User: What surface does the binder cover on this target, a DUF2521 domain-containing protein from Bacillaceae?

Target sequence: MNNVVDFQAYQQRNWDQFRERAVHWLDPAEYQTYYQEMVSWVLARANWYERYLVEEALFETLLDGFCMGLEASRRYKDAEKGEKREQAAAVFKQHYLKLADESVRRYSGKYHLFHILDEWTYLSIQIVLDDCICRWFEKGFREGMLRKKRKQW

Starting binder: RRRRLKREIEKLIEKLLRRLAIEFEIFLAMFFEPLRELLRELDDVINDDDDDGGNDDRAEEIIKELRQLINFYFYALKYFERRAERILAER

Structure prediction before any mutation:
């Protein structure tokens, strides 16, 4: 019993440390562009508190997506076959859909989005989070492939 | 038995797909309200014989908002497609 709890805590600590390193590899301009296109109009009627909580959930979700993409780039080294973008999407669909779904639900719950947002905004944000984690998975996969070539991944 | 389990899995899948269809219907109802409002406003701007240039700027702004709303609809279709694919993968 203690060994199972210790192992789960160890895995979570490793994931948290990985996320902390990976944050420095994100491109803030890509996030800003995505936010302006997909998010700002959804939140046009949201108050500052709702906007703050959604933005926190969004960032955590995209970071998980990015980190899963980085991990996938090491695990699925067949990346040299075919086009890199289509390969990342295939890997995501084949191996990461369930994990992505769990991540979206986790951060939606952590920031109480179901309780604080009206029905339209909540559904719209769920659609955004689902798209966002897929996009940042693809970005993380690409970043991992580039860094592997430079002996940094 | 395997036959009983198979029938129970099929019942669960059918139930989940029905729930997803209801969620999609709710999305469509909620999506068409802002779409309808934007179209009404655009119609008012176009049919207003006031041509001092302010109407043209407002029409362009409404068209931009319509484009954003329509683009979001395509993201929503991807979302519902992914949800359906996940449900069917439980077979």
């Amino acid at each position: 019993m203690n060994n199972v709890v210790d192992f789960q805590a160890y895995q979570q600590r490793n994931w948290d440390q990985f996320r902390e390193r990976a944050v420095h590899w994100l491109d803030p301009a890509e996030y800003q562009t995505y936010y302006q296109e997909m998010v700002s109009w959804v939140l046009a009627r949201a108050n500052w508190y709702e906007r703050y909580l959604v933005e926190e959930a969004l960032f955590e979700t995209l970071l998980d997506g990015f980190c899963m993409g980085l991990e996938a780039s090491r695990r699925y080294k067949d990346a040299e076959k075919g086009e890199k973008r289509e390969q990342a999407a295939a890997v995501f669909k084949q191996h990461y859909l369930k994990l992505a779904d769990e991540s979206v639900r986790r951060y939606s719950g952590k920031y109480h989005l179901f309780h604080i947002l009206d029905e339209w905004t909540y559904l719209s944000i769920q659609i955004v989070l689902d798209d966002c984690i897929c996009r940042w998975f693809e970005k993380g996969f690409r970043e991992g492939m580039l860094r592997k070539k430079r002996k940094q991944w | 038995r395997r036959r009983r389990l198979k029938r129970e899995i099929e019942k669960l899948i059918e139930k989940l797909l029905r729930r997803l269809a209801i969620e999609f219907e709710i999305f469509l109802a909620m999506f068409f309200e802002p779409l309808r409002e934007l179209l009404r406003e655009l119609d008012d701007v176009i049919n207003d014989d006031d041509d001092d240039g302010g109407n043209d700027d407002r029409a362009e702004e409404i068209i931009k908002e319509l484009r954003q709303l329509i683009n979001f609809y395509f993201y929503a279709l991807k979302y519902f497609e992914r949800r359906a694919e996940r449900i069917l993968a439980e077979r």

Reply: It covers a mostly helical surface, where the target's Trp41, Trp120 and Ile127 form a hydrophobic patch beside charged residues such as Asp101, Asp130 and Asp131. The binder, a 91-residue miniprotein, meets it with two helices. All structures and effects here are computed, and none rests on a binding measurement.

User: What does p.Met30Lys/p.Pro34Val do to the binder?

Reply: It is predicted to improve binding. In the first helix, Lys30 lies against the target's Trp120 as methionine did, and adds a salt bridge to Glu119. Pro34 had no lasting contact, whereas Val34 reaches Trp120, and removing proline may also steady the helix. Either replacement could be responsible. This becomes the parent sequence, on which later steps build.

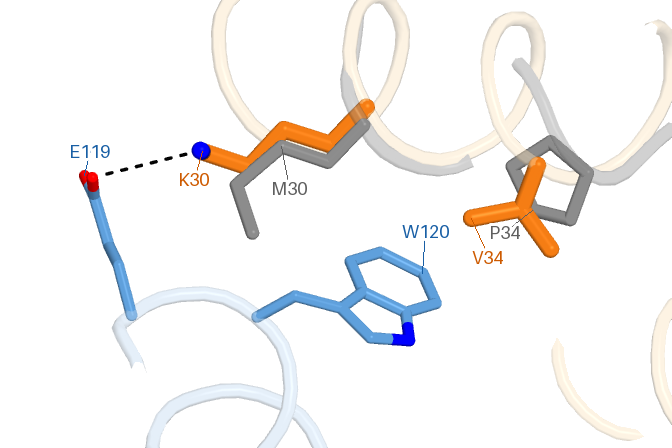
Binder replacements p.Met30Lys/p.Pro34Val near the target's Glu119 and Trp120, with old side chains gray, new ones orange and target residues blue. In every panel, a dashed line is a polar contact in that particular model; the text goes by what most predictions agree on, which may be fewer bonds.

User: And p.Phe27Ile/p.Ala76Tyr?

Reply: This pair is predicted to impair binding severely. Phe27 rests on the target's Trp120, Leu123 and Ile127, while Ala76, in the second helix, just grazes Ile127. The variant cannot be placed reliably, so its contacts are unknown. Losing a ring at 27 or crowding position 76 could each do harm.

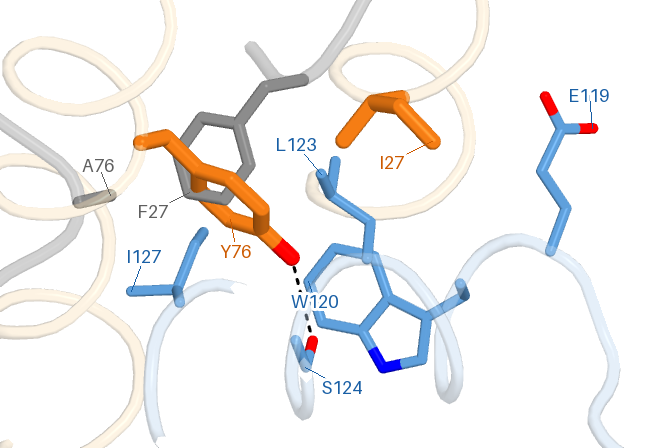
Replacements p.Phe27Ile/p.Ala76Tyr with the target's Glu119, Trp120, Leu123, Ser124 and Ile127.

User: What about p.Val34Ile/p.Ala76Tyr?

Reply: It is predicted to impair binding, again with no trustworthy binding position. Tyr76 is common to both setbacks, which suggests too little room beside the target's Ile127, though enlarging Val34 against Trp120 may contribute. Neither pair is kept.

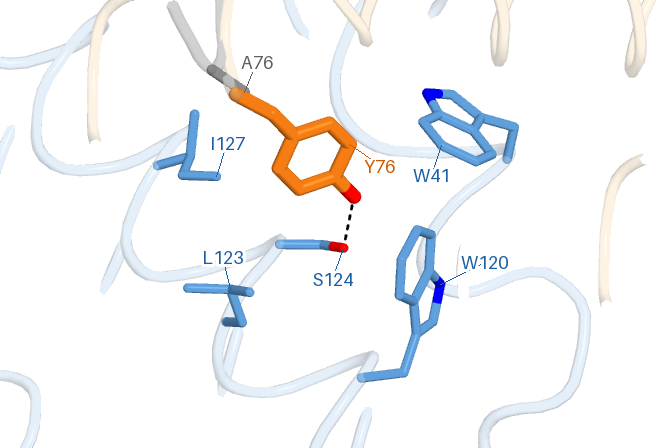
Replacement p.Ala76Tyr with the target's Trp41, Trp120, Leu123, Ser124 and Ile127.

User: How does p.Leu69Tyr/p.Phe72Val fare?

Reply: The step is predicted to impair binding greatly and is discarded. In the parent sequence, Leu69 touches the target's Trp41, and Phe72 spans Trp41, Ser124, Ile127 and Val128. The variant's placement is uncertain, but valine probably cannot fill the ring's space, and tyrosine may be too bulky at 69.

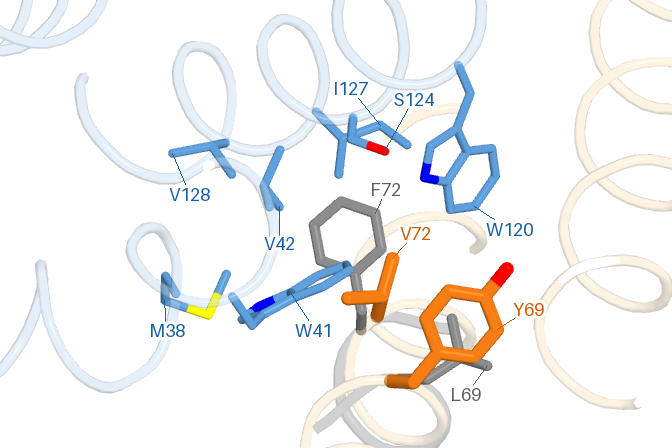
Replacements p.Leu69Tyr/p.Phe72Val with the target's Met38, Trp41, Val42, Trp120, Ser124, Ile127 and Val128.

User: What happens with p.Lys15Arg/p.Leu69Val?

Reply: Predicted binding is about the same, so the parent sequence stays. Neither residue at binder position 15 engages the target, and Val69 still touches the target's Trp41. Leucine's full length seems unnecessary there.

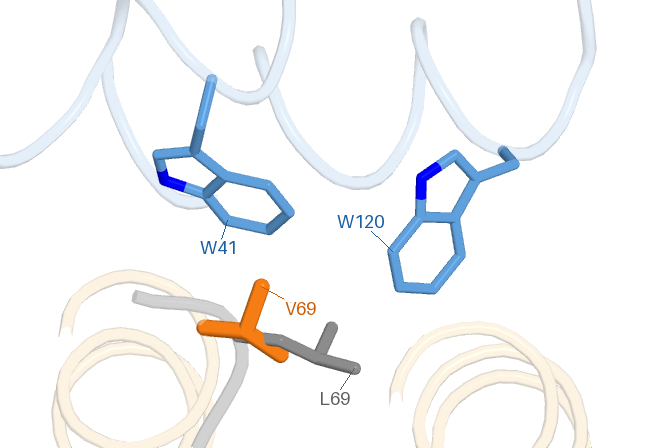
Replacement p.Leu69Val with the target's Trp41 and Trp120.

User: And p.Phe27Tyr/p.Leu69Ala?

Reply: Together they are predicted to improve binding. Tyr27 keeps the ring against the target's Trp120, Leu123 and Ile127, and now also touches and hydrogen-bonds to Ser124. Ala69 still reaches Trp41. Elsewhere, binder Gln68 gains a hydrogen bond to the target's Gln36 backbone and binder Phe72 reaches Val42, while the binder's Arg82 and Arg86 lose some packing. Adding a polar bond while preserving the ring is a plausible benefit, but the replacements are not tested separately. Both enter the parent sequence.

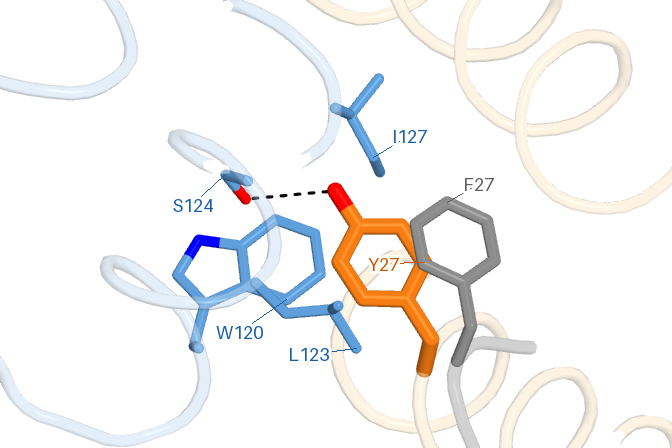
Replacement p.Phe27Tyr with the target's Trp120, Leu123, Ser124 and Ile127.

User: What is the effect of p.Gln68Thr/p.Glu85Arg?

Reply: It is predicted to impair binding sharply and is dropped. Thr68 touches the target's Glu37 and Trp41 but loses the bond to the Gln36 backbone, perhaps because it is too short. Glu85 had a marginal contact with the target's Lys93, which Arg85, now of like charge, does not keep. Either loss may matter.

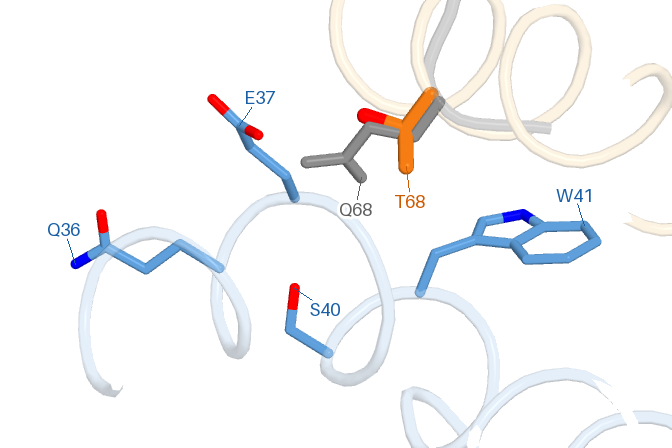
Replacement p.Gln68Thr with the target's Gln36, Glu37, Ser40 and Trp41.

User: How about p.Phe31Tyr/p.Arg83Gln?

Reply: This step is predicted to improve binding, and both replacements are carried forward. Binder residue 31, which began against the target's Trp120, lies on Trp41 in the parent sequence and stays there as tyrosine. Gln83 brushes the target's Asp101 and Asp130, where arginine had no stable contact. The binder's Glu41 and Glu65 also gain salt bridges to the target's Arg45, and binder Arg82 packs against Leu97. The local changes are small and do not clearly explain the gain.

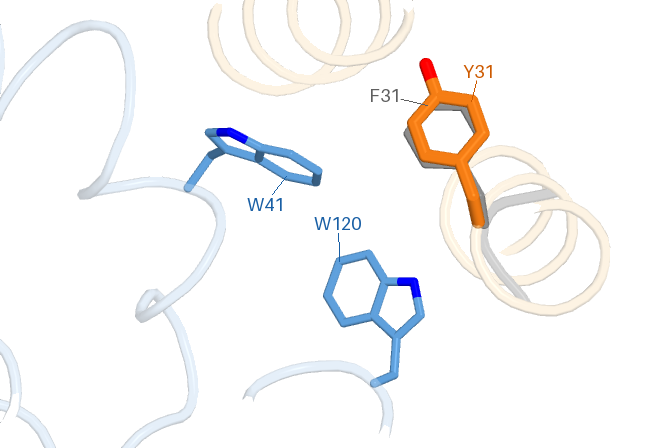
Replacement p.Phe31Tyr with the target's Trp41 and Trp120.

User: And p.Phe72Asn/p.Tyr75His?

Reply: These are predicted to impair binding heavily and are not kept. Phe72 contacts the target's Met38, Trp41, Val42, Ser124, Ile127 and Val128, of which the smaller, polar Asn72 retains only Trp41. His75 preserves tyrosine's contacts with Met38 and Asp131 and adds a hydrogen bond to the latter. Binder Tyr27 also loses its hold on Ser124, and binder Glu41 its bridge to Arg45. The emptied hydrophobic site is the likelier cause, consistent with the earlier Val72 variant.

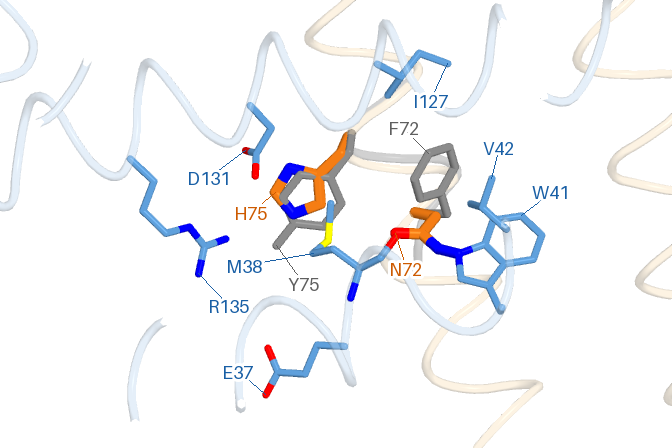
Replacements p.Phe72Asn/p.Tyr75His with the target's Glu37, Met38, Trp41, Val42, Ile127, Asp131 and Arg135.

User: What does p.Gln68Lys/p.Tyr79Phe do?

Reply: It leaves predicted binding essentially unchanged and is not adopted. Lys68, long like glutamine, keeps the target's Gln36 backbone bond and the Trp41 contact. Phe79 covers the target's Gln126, Ile127 and Asp130 as tyrosine does, and adds Leu123, so the hydroxyl seems dispensable. Binder Glu65 loses its bridge to Arg45.

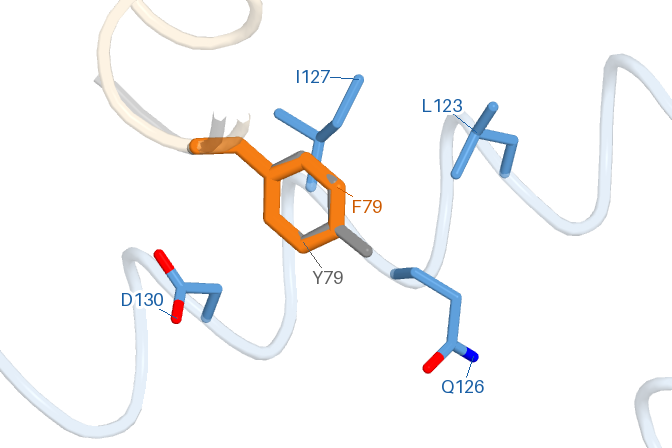
Replacement p.Tyr79Phe with the target's Leu123, Gln126, Ile127 and Asp130.

User: And p.Asn71Ala/p.Tyr73Thr?

Reply: The pair is predicted to impair binding and is set aside. Neither binder position touches the target consistently before or after, so contacts do not explain the result. An effect on the binder's own helix packing is possible.

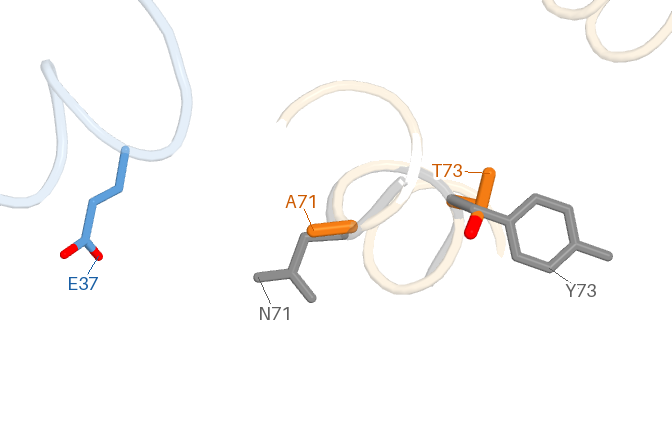
Replacements p.Asn71Ala/p.Tyr73Thr with the target's Glu37.

User: What comes of p.Ala76Val/p.Tyr79Phe?

Reply: No clear change in binding is predicted, and the parent sequence stands. Val76 sits more fully on the target's Ile127 than alanine does. Phe79 keeps Ile127 and Asp130 but misses Gln126, and binder Tyr27 loses its packing against Ser124. Position 76 apparently has room for modest growth.

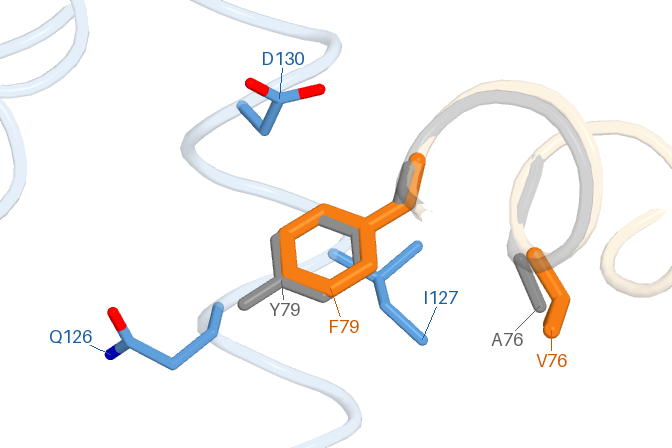
Replacements p.Ala76Val/p.Tyr79Phe with the target's Gln126, Ile127 and Asp130.

User: How does p.Asp52Gly/p.Gln68Lys compare?

Reply: Predicted binding stays about level, so it is not taken up. Binder position 52 is in a loop, without lasting target contact either way, and Lys68 again preserves glutamine's contacts. The binder's salt bridges to the target's Arg45 disappear, suggesting that they contribute little.

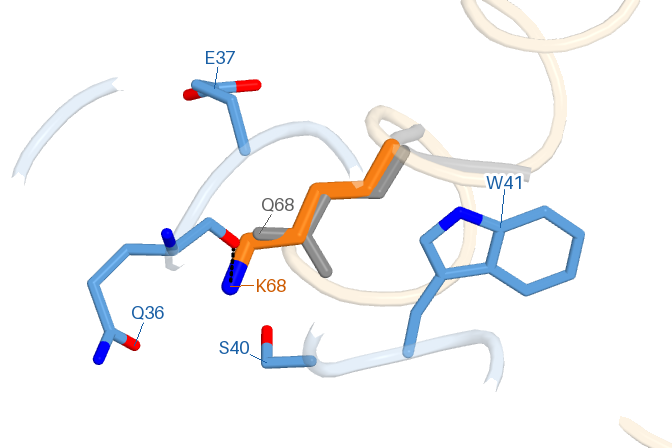
Replacement p.Gln68Lys with the target's Gln36, Glu37, Ser40 and Trp41.

User: What about p.Tyr31Gln/p.Leu88Lys?

Reply: This is predicted to impair binding and is discarded. Gln31 trades ring packing on the target's Trp41 for a hydrogen bond to Trp120. Binder Phe72 also loses Val42, and binder Glu41 loses Arg45. The hydrogen bond may not repay the lost packing, although Lys88, which like leucine stays off the target, could act indirectly.

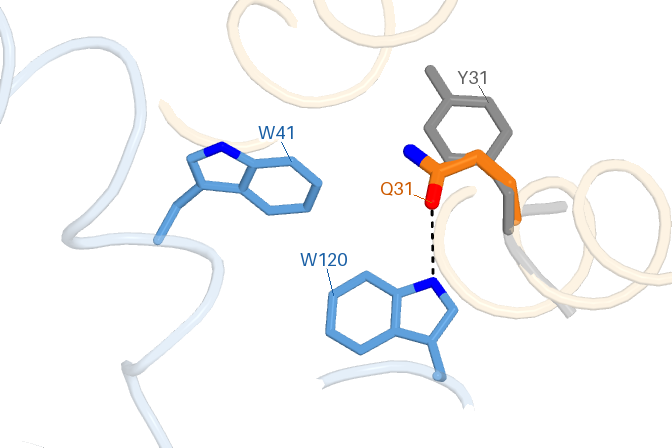
Replacement p.Tyr31Gln with the target's Trp41 and Trp120.

User: And p.Asn71His/p.Tyr79His?

Reply: It is predicted to impair binding. His79 keeps the target's Ile127 and Asp130 and hydrogen-bonds to the latter, but loses Gln126, while binder Tyr27 loses packing against Ser124. The same losses were tolerated with Phe79, so histidine's smaller, more polar ring may be the difficulty. His71 makes no lasting contact, yet both steps replacing Asn71 fare worse, so it cannot be excused.

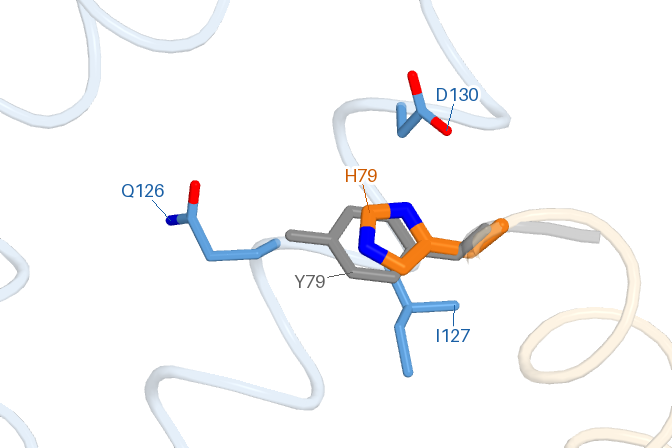
Replacement p.Tyr79His with the target's Gln126, Ile127 and Asp130.

User: Which design comes out best?

Reply: The one carrying p.Phe27Tyr/p.Met30Lys/p.Phe31Tyr/p.Pro34Val/p.Leu69Ala/p.Arg83Gln. It is predicted to improve binding greatly over the start, with a confidently modelled interface.

Final binder: RRRRLKREIEKLIEKLLRRLAIEFEIYLAKYFEVLRELLRELDDVINDDDDDGGNDDRAEEIIKELRQAINFYFYALKYFERQAERILAER

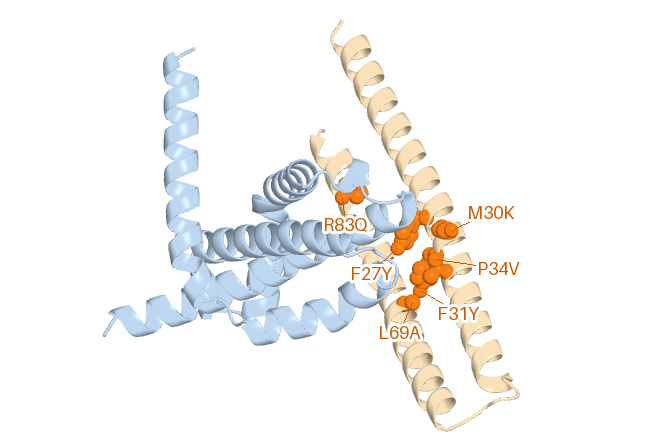
The whole final complex, with the target pale blue, the binder pale orange and side chains that differ from the start as orange spheres.

User: What does this target want from a binder?

Reply: The predictions favor aromatic rings across its hydrophobic patch, although paired replacements leave individual contributions uncertain. Binder Phe72 sits centrally between the target's Trp41 and Ile127. Around it, binder Tyr27 packs on Trp120 and bonds to Ser124, Tyr31 covers Trp41, Tyr75 meets Met38 and Asp131, and tyrosine or phenylalanine at 79 lies on Ile127.

Small side chains suit binder positions 69 and 76, and Lys30 and Val34 rest on the target's Trp120. Position 68 appears to need a long side chain that can bond to the target's Gln36 backbone. At the charged edge, the binder's Arg82 pairs with Asp130, its Arg86 with Asp101 and Asp130, and its Glu85 with Lys93.

The predictions argue against smaller or more polar substitutes for the rings at binder positions 27, 31, 72 and 79, against tyrosine at 69 or 76, and against combining a shorter residue at 68 with charge reversal at 85. They also suggest leaving the binder's Asn71 and Tyr73 alone, even though neither holds on to the target.